Design review of a nanobody against a Nif11 domain-containing protein

The starting design was a 119-residue nanobody modelled against a largely helical face of a Nif11 domain-containing protein, with CDR3 supplying much of the contact. All structures here were computed, and the effect of each replacement was inferred from those predictions rather than measured.

Target sequence: MQPTPMTQTDAAVFGRLIKPDHSDFSPTAAREILSLQFDDDDKARMHQLSLKAQEGTLTPDEQAEIESYRRAGYMLGVLWSKARLSLSRAGLGAANGHHT

Starting nanobody: QVQLQESGGGLVQAGGSLRLSCAASGTDVSTNGFGWYRQAPGKQREWVAGILVLGSTLYADFVKGRFTISRDNAKNTVFLQMNSLKPEDTAVYYCNRNFVFGFIPLDPWGKGTQVTVSS

Folding the sequences together gives this model.
Amino acid sequence: MQPTPMTQTDAAVFGRLIKPDHSDFSPTAAREILSLQFDDDDKARMHQLSLKAQEGTLTPDEQAEIESYRRAGYMLGVLWSKARLSLSRAGLGAANGHHT
Amino acid sequence: QVQLQESGGGLVQAGGSLRLSCAASGTDVSTNGFGWYRQAPGKQREWVAGILVLGSTLYADFVKGRFTISRDNAKNTVFLQMNSLKPEDTAVYYCNRNFVFGFIPLDPWGKGTQVTVSS
């Protein structure tokens, strides 16, 4: 066991828990998971933080905040990946075509 | 801190292949998810492919099995193998730690690498 940062271990444990390569969500569960989105306030905040990251002007508190969003985004992406696979396997496909 | 350098683009005829590279520093490719994006002139940047920490991969529908994302942890590099290229694949390609579509990538963007596919 390595004395590595918890975030590396958390990602591996979460991947083993969710198993995004398996297509075993029901179609109903997969559709509900694909509907999960950050709300408008969080999207606006993420946009603001991304601009500050581009400018190199993130404060230390903002650096911690952006990492919290990154972790949440990672978790959501793992769930979406499994949901897409589950709908595709069931012949219901096209779930990644959310509104544009 | 995190720096991503894209390379491997070029001019290629339709049906050809290219392999893009994303060399990372300030972060490990083995402990983060990574994604490839592209932006054609006058269009919004769009997600192409992603790779998760444990190696699972996902692709945009338009890829249709033509592209493969992979990584080499020893080289700290992420790759995009692009086969059966079409003129509509012409774009600047970027990598980023945001491995999935649907929300704003949080890292600064690099300069990208130009892919041009002639008919």
């Amino acid at each position: 066991m390595q004395p590595t940062p918890m975030t590396q271990t958390d990602a591996a444990v979460f991947g083993r828990l969710i198993k995004p390569d398996h297509s075993d969500f029901s179609p109903t569960a997969a559709r509900e998971i694909l509907s999960l989105q950050f709300d408008d306030d969080d999207k606006a905040r993420m946009h603001q933080l991304s601009l500050k990251a581009q400018e190199g002007t993130l404060t230390p508190d903002e650096q911690a905040e952006i990492e919290s969003y990154r972790r949440a985004g990672y978790m959501l992406g793992v769930l979406w990946s499994k949901a897409r696979l589950s709908l595709s396997r069931a012949g219901l496909g096209a779930a990644n075509g959310h509104h544009t | 801190q995190v720096q991503l350098q894209e390379s491997g683009g070029g001019l290629v005829q339709a049906g050809g292949s290219l392999r893009l590279s994303c060399a990372a520093s300030g972060t490990d490719v083995s402990t983060n998810g990574f994604g490839w994006y592209r932006q054609a002139p006058g269009k919004q940047r769009e997600w192409v492919a992603g790779i998760l920490v444990l190696g699972s991969t996902l692709y945009a529908d338009f890829v249709k099995g033509r592209f493969t994302i992979s990584r080499d942890n020893a080289k700290n590099t992420v790759f995009l193998q692009m086969n059966s290229l079409k003129p509509e694949d012409t774009a600047v390609y970027y990598c980023n730690r945001n491995f999935v579509f649907g929300f704003i990538p949080l890292d600064p963007w690099g300069k990208g690498t130009q892919v041009t596919v002639s008919s």

Numbering runs sequentially along each chain, without an antibody scheme. In CDR3, Phe99 lay against target Tyr74 and Gly77, Val100 and Phe103 reached target Trp80, and Leu106 nestled among target Met46, Ile66, Tyr69 and Arg70. Binder Asp107 formed a salt bridge with that arginine, which also had the like-charged binder Arg97 close by. In CDR2, Leu52, Val53 and Leu54 covered a patch including target Ala11, Gly15, Pro20, Tyr74 and Val78.

The p.Leu58Asp form of the binder was predicted to grip the target more tightly. In CDR2, Leu58 had only grazed target Ser81 and Arg84. Aspartate hydrogen-bonded to the serine and formed a salt bridge with the arginine, so a carboxylate apparently suited this polar spot. Binder Leu52 also gained contact with target Tyr74. This mutant became the best design so far.

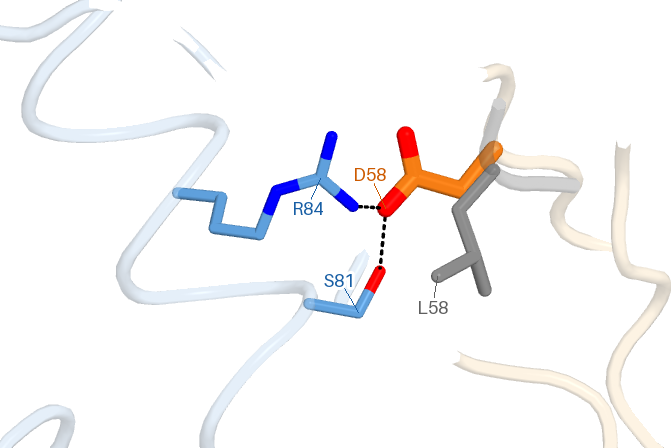
p.Leu58Asp beside target Ser81 and Arg84, with the old side chain gray, the new one orange and target residues blue. Throughout, dashed lines are the polar contacts of just the one model drawn; a bond that most other predictions lack is treated as absent in the text.

My read of the prediction for p.Leu54His was a probable loss in affinity. Leu54 had rested on target Ala12, Gly15 and Arg16, whereas histidine met Pro20 and Ser81 in a shifted pose that pulled binder Leu52 off Pro20, Tyr74 and Val78. The polar ring may have fitted the shallow helical surface less well, and Leu54 stayed.

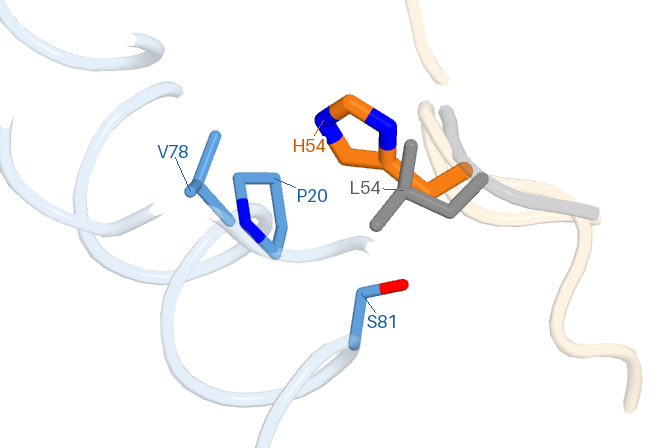
p.Leu54His near target Pro20, Val78 and Ser81, with the old binder laid onto the new pose.

p.Phe101Gly seemed to diminish predicted affinity sharply. Phe101 in CDR3 had leaned on target Arg84, and the mutant could not be placed reliably. Glycine removed that contact and may also have made the loop too flexible.

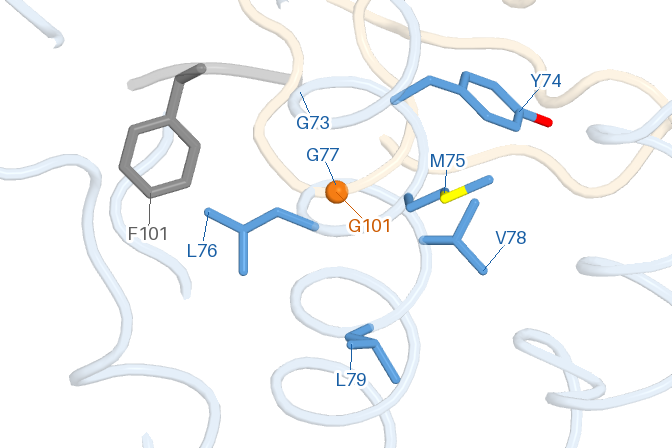
p.Phe101Gly laid onto the earlier pose, with target Gly73 through Leu79.

The p.Gly102Glu/p.Leu106Val change badly hurt modelled binding. Binder Gly102 had just brushed target Trp80, while Leu106 filled the niche by Met46 and Ile66. No dependable pose emerged. Either a new charge in the loop or valine's shorter reach could have been responsible.

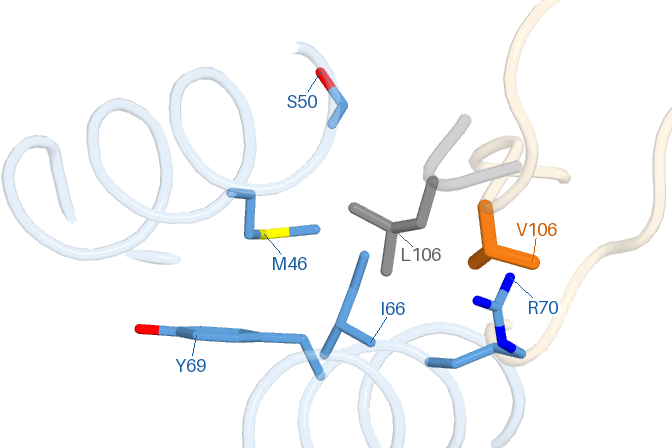
p.Leu106Val laid onto the earlier pose, among target Met46, Ile66, Tyr69 and Arg70.

The p.Asp58Gln/p.Phe101Thr form was expected to hold the target about as tightly as the best design so far. Glutamine kept the hydrogen bond to target Ser81 but lost the Arg84 salt bridge, and threonine only skimmed Trp80 and Arg84. The contacts did not explain why these losses cost so little, but neither the charge at 58 nor the ring at 101 looked indispensable. The pair was not kept.

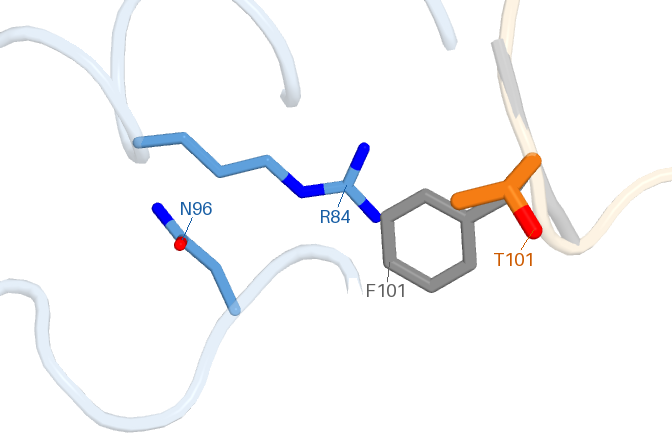
p.Phe101Thr with target Arg84 and Asn96.

For p.Phe99Leu, the prediction pointed to a large loss in affinity. Binder Phe99 had covered target Tyr74, Gly77 and Val78, and with leucine there was no credible pose. Hydrophobicity alone was evidently insufficient, perhaps because a flat ring lies well where glycine leaves a helix surface open.

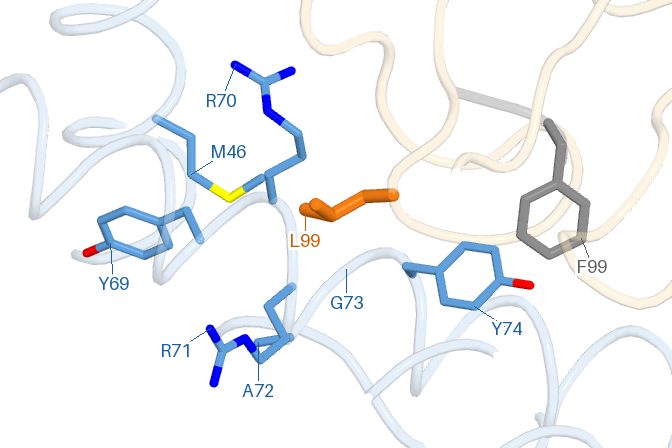
p.Phe99Leu laid onto the earlier pose, with target Met46, Arg70, Gly73 and Tyr74.

p.Phe99Trp/p.Leu106Lys appeared to reduce computed affinity greatly. It enlarged the ring over target Tyr74 and put a positive charge where leucine had touched target Arg70. Crowding and repulsion were both plausible, but the mutant had no trustworthy pose and the two could not be separated.

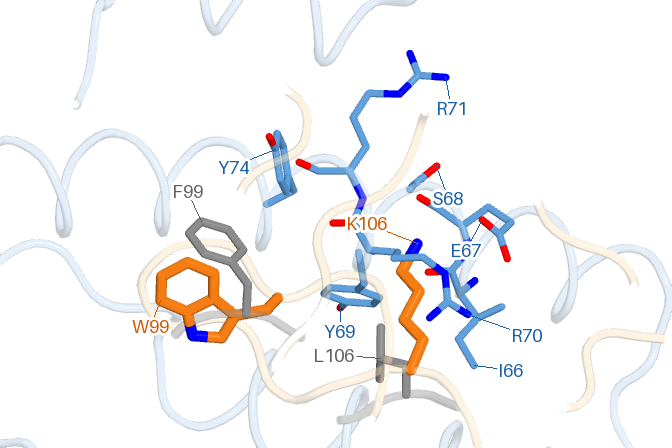
p.Phe99Trp/p.Leu106Lys laid onto the earlier pose, with target Ile66, Tyr69, Arg70 and Tyr74.

The p.Phe99Gln/p.Asp107Glu change was very damaging to predicted binding. A polar amide replaced the ring on target Tyr74, and the acid paired with target Arg70 grew longer. The binding position became uncertain, and either replacement might have caused that.

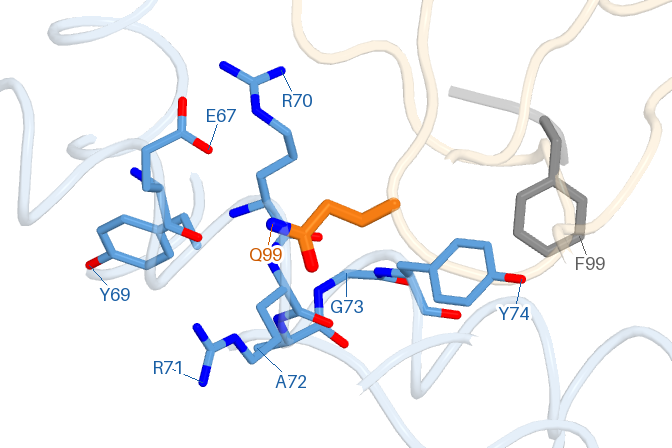
p.Phe99Gln laid onto the earlier pose, near target Arg70, Gly73 and Tyr74.

The p.Asp58Leu/p.Leu106Gly form was predicted to grip far less tightly, and it had no reliable pose. It gave up the polar bonds to target Ser81 and Arg84 and removed the side chain beside Met46 and Ile66. The starting design had found a pose with Leu58, so the loss of Leu106 probably added to the damage.

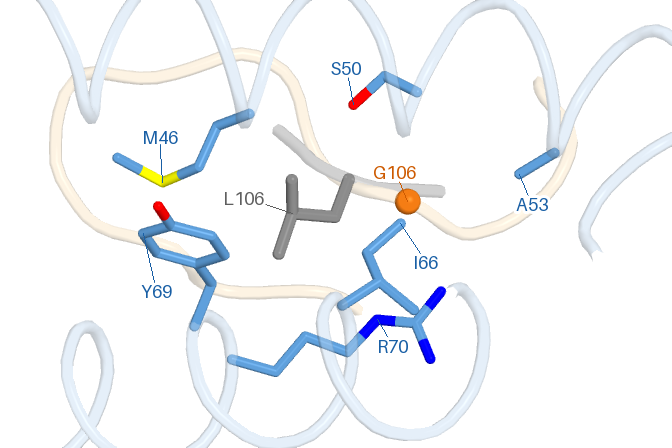
p.Leu106Gly with target Met46, Ile66, Tyr69 and Arg70.

I read the computed result for p.Asp107Glu alone as a steep fall in affinity. Glutamate kept the charge that had paired with target Arg70, yet no convincing complex formed. The salt bridge or the loop shape probably depended on aspartate's shorter length. This replacement could by itself have accounted for the result of p.Phe99Gln/p.Asp107Glu.

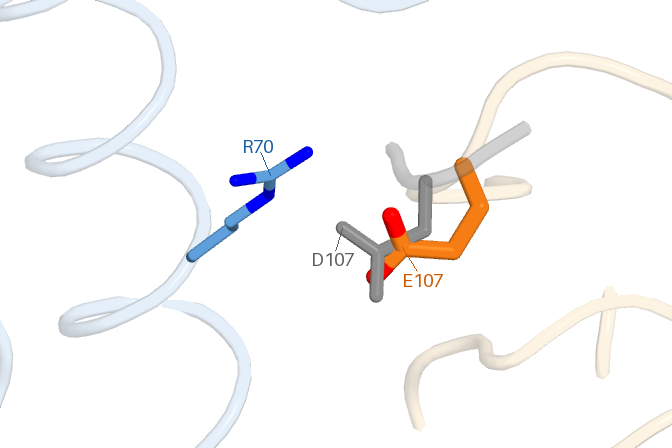
p.Asp107Glu beside target Arg70.

p.Val100Ser seemed to weaken modelled affinity. Binder Val100 had sat against target Gly77. In a different pose, serine touched target Trp80 and hydrogen-bonded to the backbone of target His99. That bond apparently did not repay the lost nonpolar packing, and Val100 was retained.

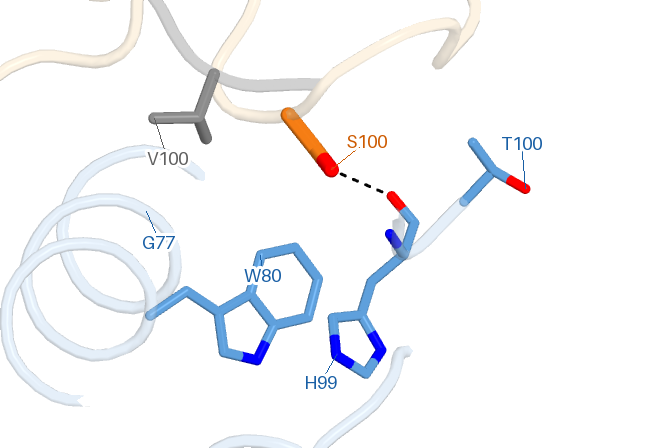
p.Val100Ser with target Gly77, Trp80, His99 and Thr100.

The p.Leu52Asn change helped predicted binding. Leu52 had contacted target Pro20, Tyr74 and Val78, while asparagine made only glancing contact with Gly77 and Ser81. The pose shifted, however, and binder Asn32 and the Gly33 backbone formed hydrogen bonds to Tyr74, replacing one from the Val53 backbone. The gain probably came from this reseating of CDR1, even though binder Leu54 left target Ala12 and Phe99 left Gly77. This mutant, carrying Asn52 and Asp58, became the best design so far.

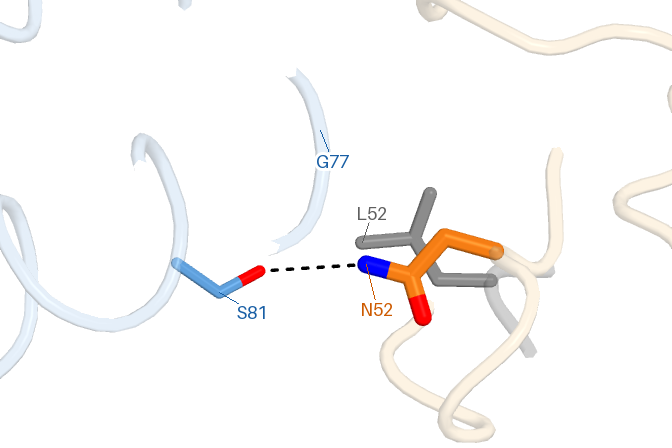
p.Leu52Asn near target Gly77 and Ser81, with the old binder laid onto the new pose.

The p.Val53Leu/p.Phe101Pro form was expected to hold the target more tightly still. Val53 had touched target Tyr74, and the longer leucine also reached Met6 and Ala11. Proline exchanged a contact with target His98 for one with Trp80, and binder Leu54 gained Ala11. Wider nonpolar coverage or a stiffer CDR3 could each have contributed. Both replacements were carried forward.

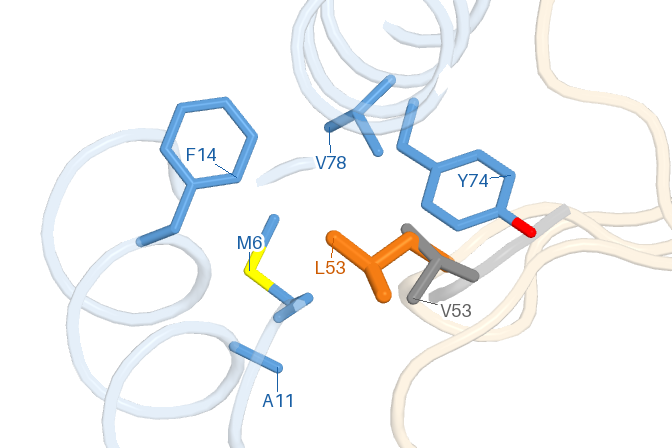
p.Val53Leu among target Met6, Ala11, Phe14, Tyr74 and Val78.

My reading of p.Phe99Trp on this background was a large predicted loss in affinity. Phe99 now sat among target Met46, Arg70, Gly73 and Tyr74, but tryptophan lay over Gly77 and Val78 instead. The pose moved, and binder Ser30 and Thr31 lost contacts with target Gln8 and Thr7. The indole was probably too large for the site, and new contacts elsewhere did not compensate.

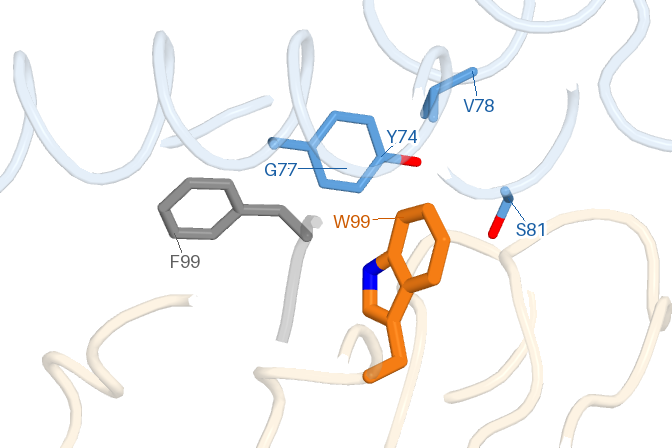
p.Phe99Trp near target Tyr74, Gly77, Val78 and Ser81, with the old binder laid onto the new pose.

p.Asp107Leu appeared to cut computed affinity severely. Leucine could not form the salt bridge with target Arg70, and the binder had no well-defined placement. Taken with the glutamate result, this suggested that both charge and length mattered.

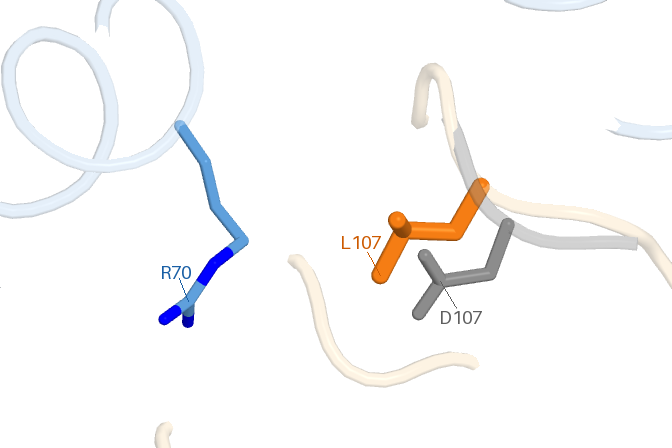
p.Asp107Leu beside target Arg70.

The p.Pro108Glu change greatly harmed modelled binding. Binder Pro108 had rested against target Ala53 and Gln54, and the mutant yielded no reliable pose. Proline may have supplied both a compact contact and a backbone restraint next to Asp107.

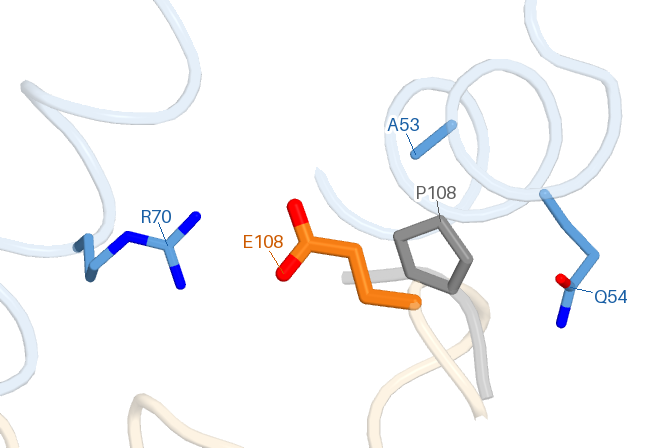
p.Pro108Glu laid onto the earlier pose, with target Ala53, Gln54 and Arg70.

The p.Phe99Trp/p.Phe103Leu form was predicted to grip less tightly. Tryptophan again left phenylalanine's site and touched target Gly77, while position 103 moved from target Met46 to Phe38. The loss was smaller than with tryptophan alone, so Leu103 may have made some room for it. Neither replacement was kept.

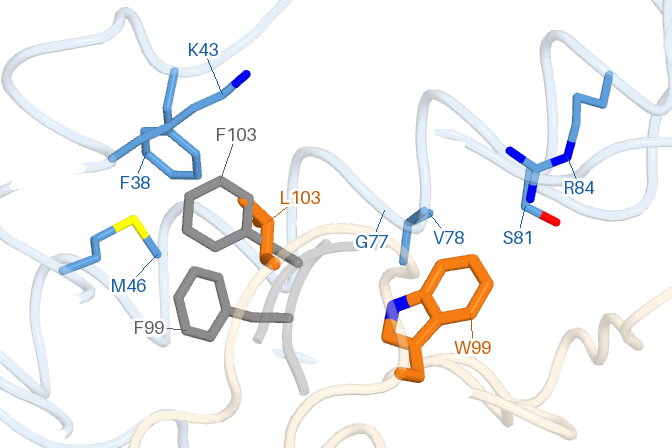
p.Phe99Trp/p.Phe103Leu with target Phe38, Met46, Gly77 and Val78, the old binder laid onto the new pose.

For p.Pro101Gly/p.Leu106Glu, I took the prediction to mean a major loss in affinity. It removed the proline against target Trp80 and put a charge where leucine had met Met46 and Ile66. No credible pose remained. A looser loop and a carboxylate in a nonpolar niche were both possible causes.

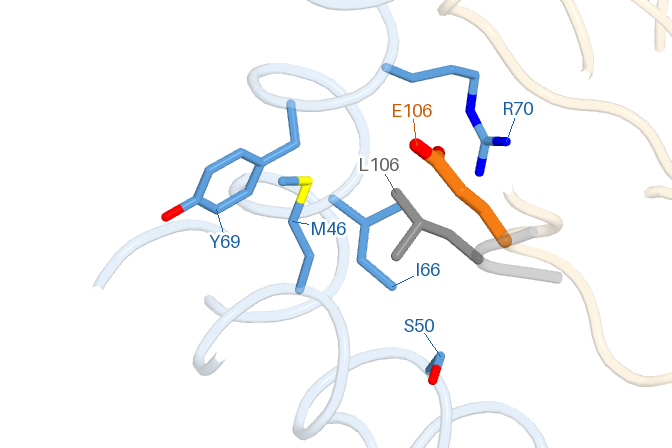
p.Leu106Glu laid onto the earlier pose, among target Met46, Ile66, Tyr69 and Arg70.

The best design overall was p.Leu52Asn/p.Val53Leu/p.Leu58Asp/p.Phe101Pro. Its predicted binding was far better than that of the start, although the modelled interface was only moderately certain.

Final nanobody: QVQLQESGGGLVQAGGSLRLSCAASGTDVSTNGFGWYRQAPGKQREWVAGINLLGSTDYADFVKGRFTISRDNAKNTVFLQMNSLKPEDTAVYYCNRNFVPGFIPLDPWGKGTQVTVSS

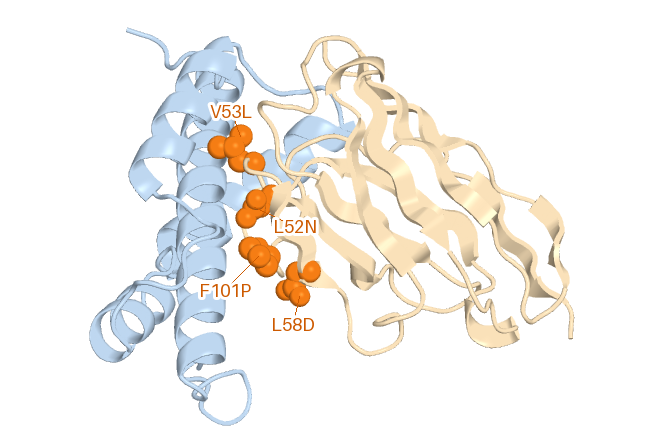
The final complex, with the target pale blue, the binder pale orange and side chains that differ from the start as orange spheres.

The predictions favored a binder anchored by CDR3 around target Arg70 and Tyr74. Position 99 preferred phenylalanine to both leucine and tryptophan, and position 107 needed the short acid aspartate opposite Arg70. Pro108 against target Ala53 and Gln54 and the nonpolar Val100 by Trp80 were worth keeping. So, probably, was Leu106 against Met46 and Ile66, although it was never replaced alone. Position 101 accepted phenylalanine, threonine or proline in the combinations tried.

In CDR2, the models favored leucines at 53 and 54 over the patch around target Ala11, with Leu53 tested only alongside Pro101. They also favored Asn52, which appeared to let CDR1 hydrogen-bond to target Tyr74. Asp58 helped in the early pose but was not among the final model's main contacts. The changes to avoid, on these predictions, were glycine at 101, resizing Phe99 or Asp107, and polar or charged side chains at 54, 100, 108 and probably 106.